Shaping a minibinder for a bacterial stress-response A/B barrel protein

Let's begin with the surface the binder covered. On our target, a bacterial stress-response A/B barrel domain-containing protein, it combined largely hydrophobic strand residues with a helical stretch of mixed polar and nonpolar side chains. Every structure and every effect on binding described here was predicted by computation, not measured.

The target sequence: MTWTWQRPNLSGRIRFMNNTNQEDRKMIRHIFIGTFKEDISDEIKQKELADMKAMKDRIPGIVNQEVGFSTGWVGLQNQIVMTVDFQSKADFDAYMKHPYHAEYINQTGIDYFDTSSFVAAQFEY

The 64-residue starting binder: GMTIKEEIEEKKRKPLYKEVKKLLKKIGKKTGNPAAGKIILEFFAYASLKVLEKIYKQLKKDLA

In silico complex, binder last:
Amino acid sequence: MTWTWQRPNLSGRIRFMNNTNQEDRKMIRHIFIGTFKEDISDEIKQKELADMKAMKDRIPGIVNQEVGFSTGWVGLQNQIVMTVDFQSKADFDAYMKHPYHAEYINQTGIDYFDTSSFVAAQFEY
Amino acid sequence: GMTIKEEIEEKKRKPLYKEVKKLLKKIGKKTGNPAAGKIILEFFAYASLKVLEKIYKQLKKDLA
């Protein structure tokens, strides 16, 4: 049974579900991959990595974050790969709007990455 | 509500965002990767006027 009570939506309505936590609590994972422009120094790459890692402490709603340089074992070289997890679409939307992301991190992204190389996707789990 | 300063910035921001979109479409055609332009637009949908001006300048350099 997916409901803990009988009726669905009214304006402002709270939906009650017996096991809705599993069905309605799908986590969201956001994935970003960016390839650095040629001639970006290692010092700048380390700074970008640190600045991206700081998002977890600066942006509310991040459940988990992992950021690292690609190992290059398979695929393209010279990349940062990032995952960011959220409990809801609303938290993901707030992340997109947050000034640290929308103002600062987006700017460093344009400065340091080949913007034609951006890959982004989100999935539920 | 919005302040007068915020209203003025949004009046300038909105047309600039459209210009950024046009540049990204051209870059996507040139590079054969229109998906990257869409990602950039979505990331910058909430960027301030100052950030969009910086992005616009960089994209014009990238297209040149």
């Amino acid at each position: 049974m997916t409901w803990t009570w009988q009726r669905p939506n009214l304006s402002g309505r709270i939906r009650f579900m017996n096991n809705t936590n599993q069905e309605d609590r799908k986590m969201i994972r956001h994935i970003f991959i960016g390839t650095f422009k040629e001639d970006i120094s290692d010092e700048i790459k380390q700074k970008e990595l640190a600045d991206m890692k700081a998002m977890k402490d600066r942006i509310p709603g991040i459940v988990n974050q992992e950021v690292g340089f690609s190992t290059g074992w398979v695929g393209l070289q010279n990349q940062i790969v990032m995952t960011v997890d959220f409990q809801s679409k609303a938290d993901f939307d707030a992340y997109m709007k947050h000034p640290y992301h929308a103002e600062y991190i987006n700017q460093t992204g344009i400065d340091y990455f080949d913007t034609s190389s951006f890959v982004a996707a989100q999935f539920e789990y | 509500g919005m302040t007068i300063k915020e209203e003025i910035e949004e009046k300038k921001r909105k047309p600039l965002y459209k210009e950024v979109k046009k540049l990204l479409k051209k870059i996507g055609k040139k590079t054969g990767n229109p998906a990257a332009g869409k990602i950039i637009l979505e990331f910058f949908a909430y960027a301030s006027l100052k950030v969009l001006e910086k992005i616009y300048k960089q994209l014009k350099k990238d297209l040149a």

At the start, the binder's second helix laid Ala36, Ile39, Ile40, Phe43 and Phe44 against the target, with Phe43 reaching target His30, Phe32 and Met96. The following loop and third helix ran along target Glu103, Gln107 and Ile110. We'll compare each mutant with the reference, meaning the best design up to that point.

1. Ser48Tyr was predicted to diminish binding. In the loop before the third helix, the serine had hydrogen-bonded to target Glu103 through both backbone and side chain. The tyrosine could not be placed reliably, so we can only suspect that its ring was too bulky for this polar contact.

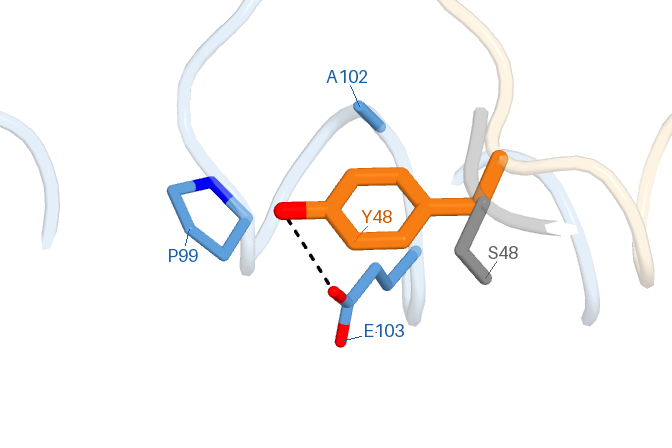
Ser48Tyr is shown with the old side chain in gray, the new one in orange, and target Pro99, Ala102 and Glu103 in blue. The close-ups each come from a single predicted structure, whose polar contacts are dashed; some don't hold up in repeat predictions, and the text doesn't count them.

2. Ala47Ser, in the same loop, was predicted to stabilize the complex. Alanine had only grazed target Ala102 and Glu103, whereas serine hydrogen-bonded to the target's Ala102 backbone and to its Asn106. The added hydroxyl probably satisfied nearby polar groups while demanding little room. This mutant became the reference.

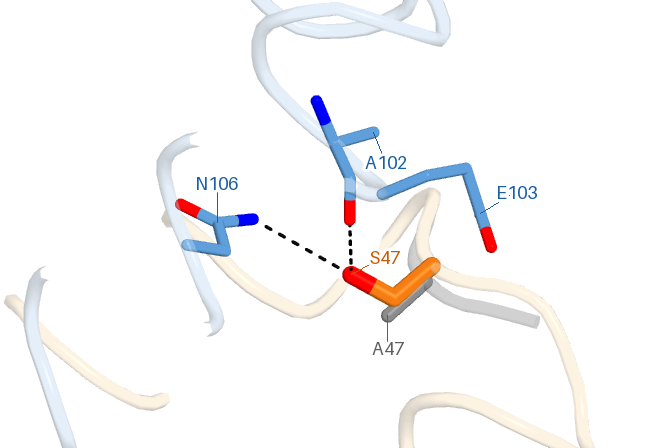
Ala47Ser appears beside target Ala102, Glu103 and Asn106.

3. With Leu59Tyr, in the third helix, the prediction was a destabilized complex. Leucine had made no lasting contact with the target, and tyrosine gained a hydrogen bond to target Thr115. However, binder Asn33, Ile39 and Ile40 lost their contacts with target Ser116, Ala120 and Phe118, respectively. Accommodating the ring may have cost more than the new bond repaid.

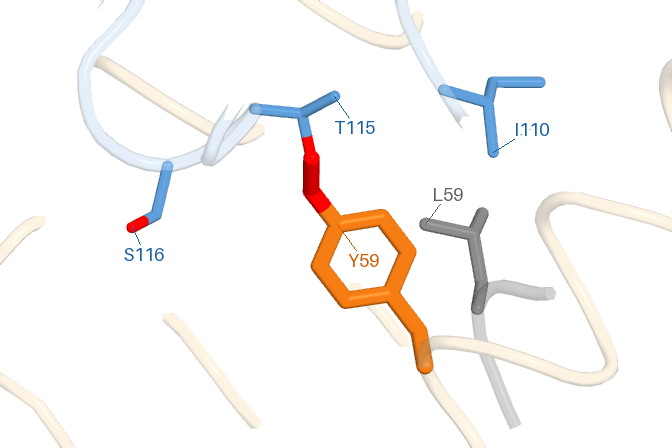
Leu59Tyr is drawn with target Ile110, Thr115 and Ser116.

4. In the first helix, Ile27Gln was predicted to boost binding. Isoleucine had not engaged the target consistently, but glutamine hydrogen-bonded to target Thr115 and rested against Ser116 beside it. A longer side chain with an amide tip apparently suited this polar patch, even though binder Tyr46 slipped off target Met96. The substitution joined Ser47 in the reference.

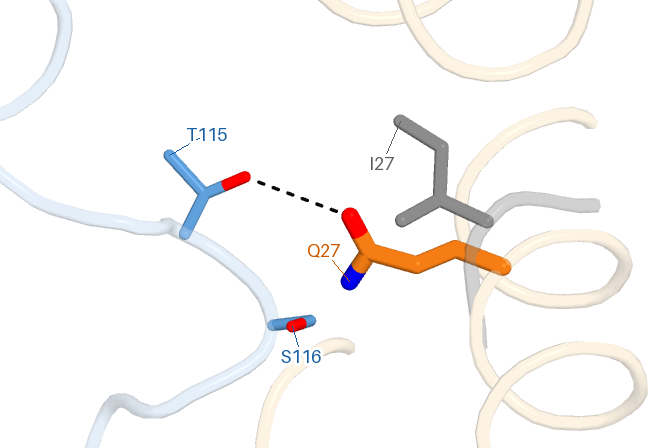
Ile27Gln is seen with target Thr115 and Ser116.

5. Ile55Leu, in the third helix, was predicted to stabilize the complex. Both isomers leaned on target Ile110, so the contacts did not explain the gain. Leucine generally favors helices more than isoleucine does, which may have helped. Leu55 was carried forward into the reference.

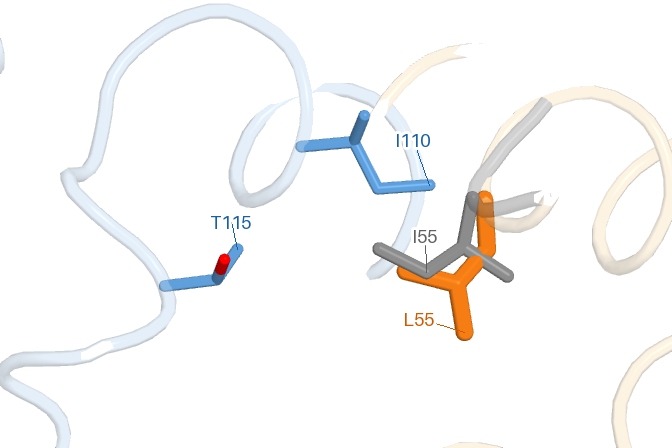
Target Ile110 and Thr115 accompany Ile55Leu.

6. Phe44Glu, in the second helix, was predicted to diminish binding sharply. The ring had covered target Asn106 and Ile110, and glutamate kept only Asn106. Binder Phe43 also lost target Ala120, although binder Lys54 gained packing against target Asp111. The likely penalty came from putting a charge where a hydrophobic contact had been.

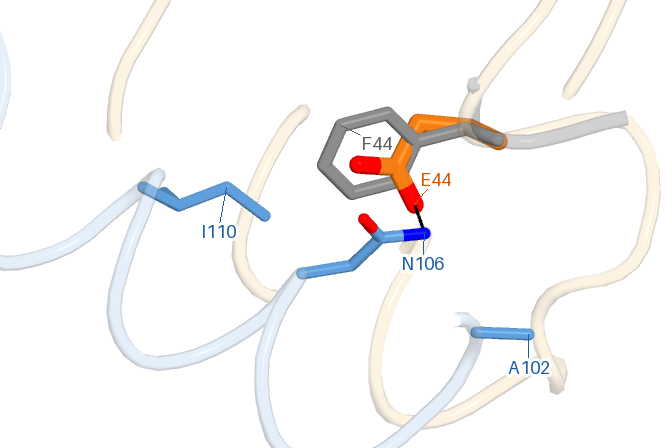
Phe44Glu is pictured with target Ala102, Asn106 and Ile110.

7. For Ser48His, the complex was predicted to be destabilized. Histidine preserved the backbone hydrogen bond to target Glu103, but its side chain merely lay against the glutamate that serine's hydroxyl had bonded. Taken with the tyrosine mutant, this suggested that the loop position preferred a small hydrogen-bonding residue to a ring.

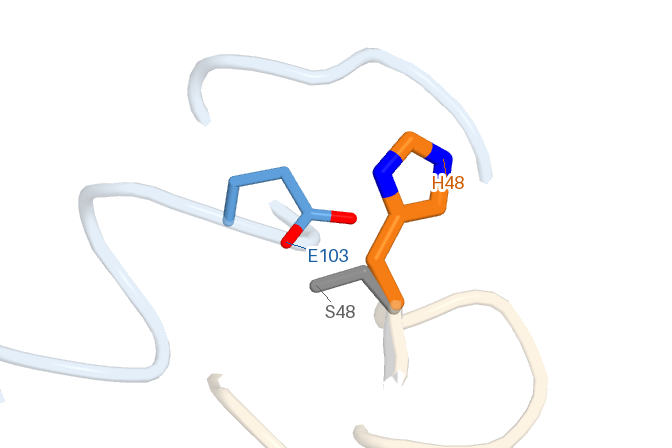
Ser48His appears next to target Glu103.

8. Leu55Lys was predicted to diminish binding. Lysine still touched target Ile110 and added a hydrogen bond to target Thr115, while binder Lys54 lost its packing against target Gln107. A flexible, charged side chain was probably a poorer partner than leucine for that nonpolar spot.

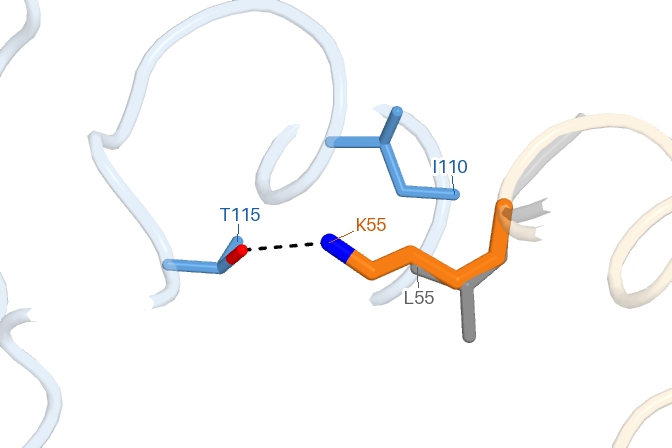
Leu55Lys is displayed with target Ile110 and Thr115.

9. Val51Thr, in the third helix, left predicted binding essentially unchanged. Valine had nestled against target Glu103 and Gln107, and threonine hydrogen-bonded to both while still packing against Gln107. The two side chains have nearly the same shape, and the new bonds may only have repaid the cost of taking a hydroxyl out of water. The reference kept valine.

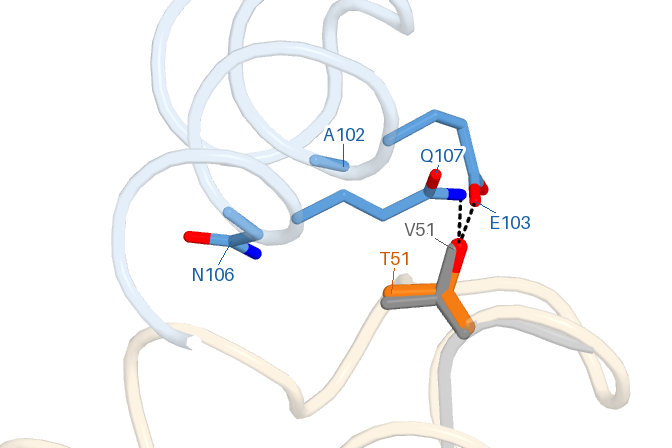
Val51Thr is shown among target Ala102, Glu103, Asn106 and Gln107.

10. The prediction for Leu55Pro was that it would destabilize the complex. Like leucine, proline contacted target Ile110, so the cause presumably lay elsewhere. Proline lacks the backbone amide hydrogen that a helix uses, and it may have strained the third helix.

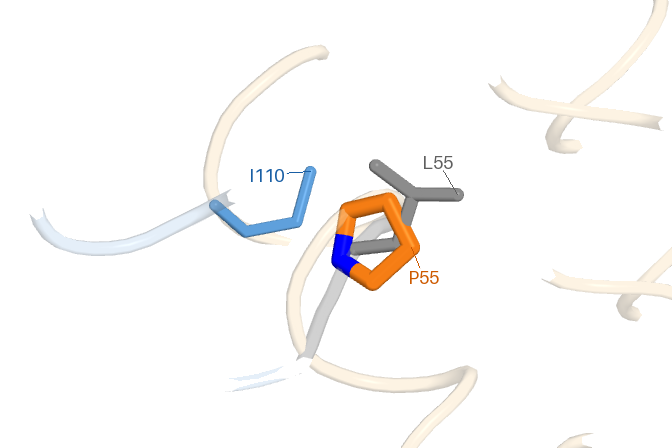
Leu55Pro is drawn beside target Ile110.

11. Asp62Ser, near the end of the third helix, made no appreciable difference to predicted stability. Aspartate had just brushed target Thr115, and serine found no regular partner. Binder Gln58 picked up a hydrogen bond to target Asp111, without evident benefit. The position seemed peripheral, and Asp62 stayed.

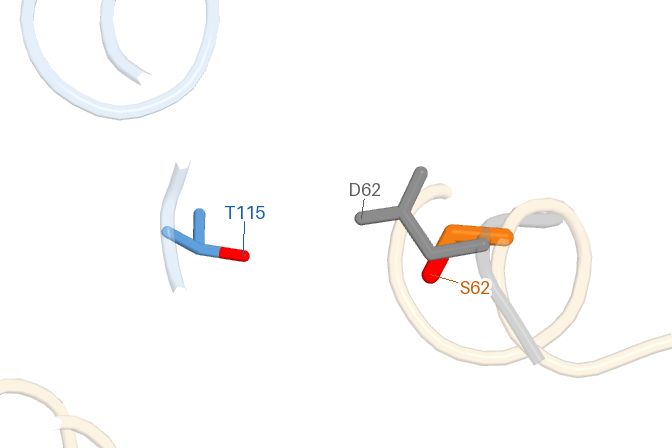
Asp62Ser is pictured with target Thr115.

12. Val51Trp was predicted to destabilize the complex severely. Tryptophan retained valine's contacts with target Glu103 and Gln107 and even hydrogen-bonded to the former. Farther away, though, binder Phe43 lost target Phe118 and Ala120, and binder Gln58 lost its hydrogen bond to target Lys37. The large ring plausibly acted as a wedge that shifted the binder.

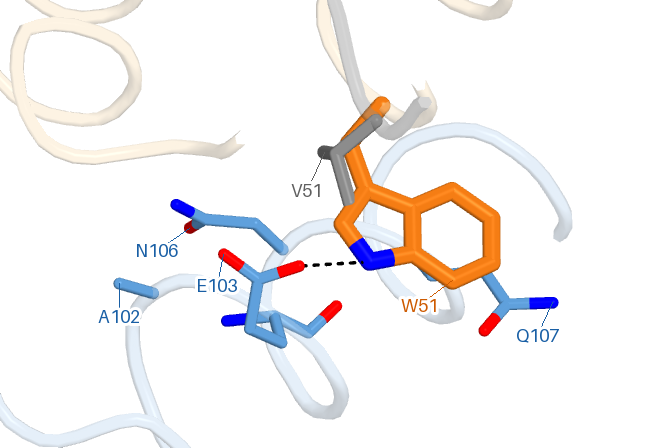
Target Ala102, Glu103, Asn106 and Gln107 are shown with Val51Trp.

13. Lys50Tyr was predicted neither to boost nor to diminish binding. At this third-helix position, lysine had scarcely reached target Gln107, while tyrosine settled against it. Extra contact with a flexible polar side chain apparently offered little, and the reference retained lysine.

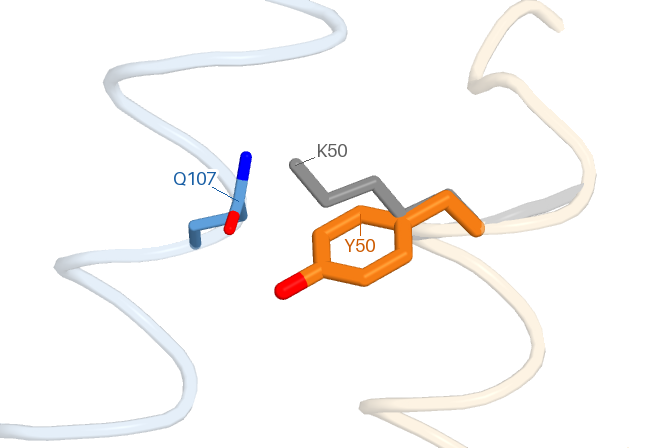
Lys50Tyr appears alongside target Gln107.

14. With Ile40Ser, in the second helix, predicted binding stayed about level. Isoleucine had pressed against target Thr115 and Phe118, which serine hardly reached, and binder Phe43 lost Phe118 as well. The contacts did not explain this tolerance, though that packing may simply have contributed little. Ile40 remained in the reference.

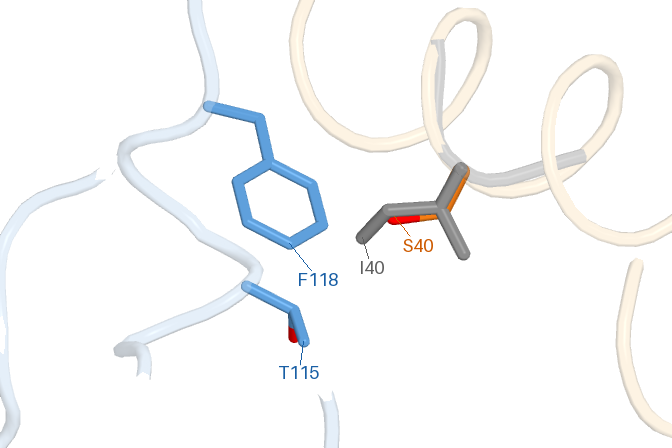
Ile40Ser is seen with target Thr115 and Phe118.

15. Val51His was predicted to diminish binding greatly. Like tryptophan, histidine kept contact with target Glu103 and Gln107 and added a hydrogen bond to Glu103. Meanwhile, binder Ser47 lost its bonds to target Ala102 and Asn106, and binder Phe43 lost target Phe118. Since threonine had been tolerated, bulk was a likelier culprit than polarity.

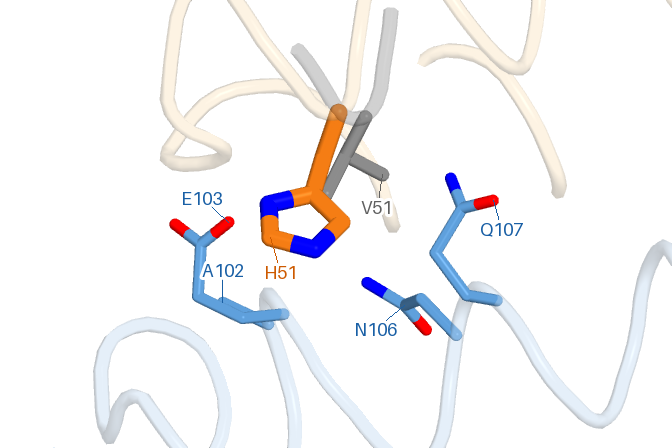
Val51His is displayed among target Ala102, Glu103, Asn106 and Gln107.

16. Ile40Leu left the predicted stability of the complex much as it was. Leucine took over isoleucine's contacts with target Thr115 and Phe118. Together with the serine mutant, this pointed to a forgiving position, and the reference did not change.

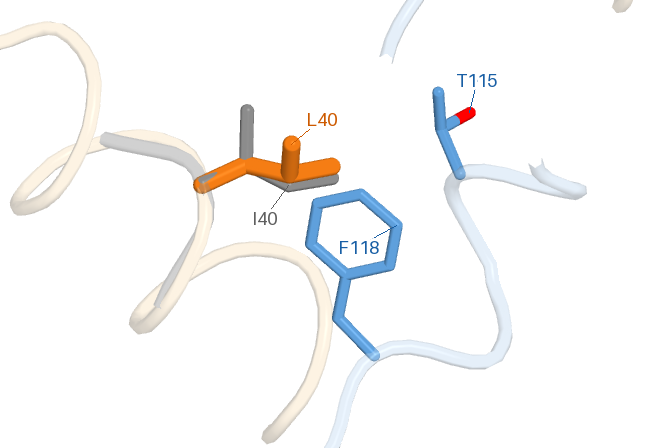
Ile40Leu is drawn with target Thr115 and Phe118.

The best design overall therefore carried Ile27Gln + Ala47Ser + Ile55Leu. It was predicted to bind far better than the start, and its interface was modelled with confidence.

Its sequence: GMTIKEEIEEKKRKPLYKEVKKLLKKQGKKTGNPAAGKIILEFFAYSSLKVLEKLYKQLKKDLA

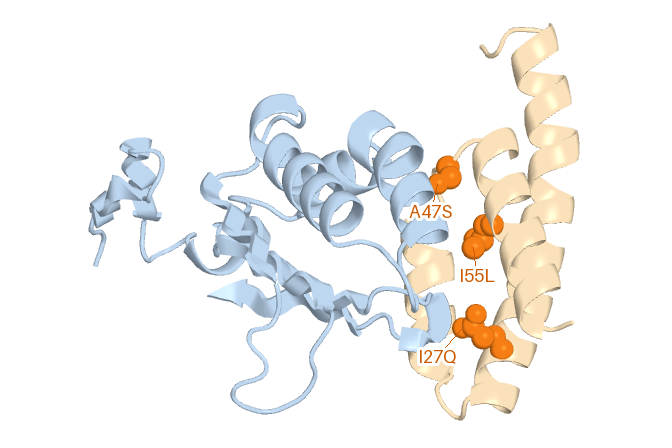
The whole final complex is shown with the target in pale blue, the binder in pale orange, and the side chains of Ile27Gln + Ala47Ser + Ile55Leu as orange spheres.

So what did this target want from a binder? The predictions favored a hydrophobic center, with binder Phe44 and Leu55 against target Ile110. Beside them, binder Phe43 lay against target His30, Phe32, Met96, Phe118 and Ala120, and binder Ile39 covered target Phe118 through Ala120, although neither position was varied. Around that center, the predictions favored well-placed polar side chains: Gln27 for target Thr115 and Ser116, Ser47 for target Ala102 and Asn106, and Ser48 for target Glu103. Binder position 51 called for something compact, valine or threonine, while positions 40, 50 and 62 tolerated the substitutions tried.

On the binder, the predictions argued against rings at 48 and 51, tyrosine at 59, glutamate at 44, and lysine or proline at 55. Several of those substitutions gained a hydrogen bond and still diminished predicted binding. What the predictions favored was a new polar contact that fitted the available space and left the hydrophobic center in place.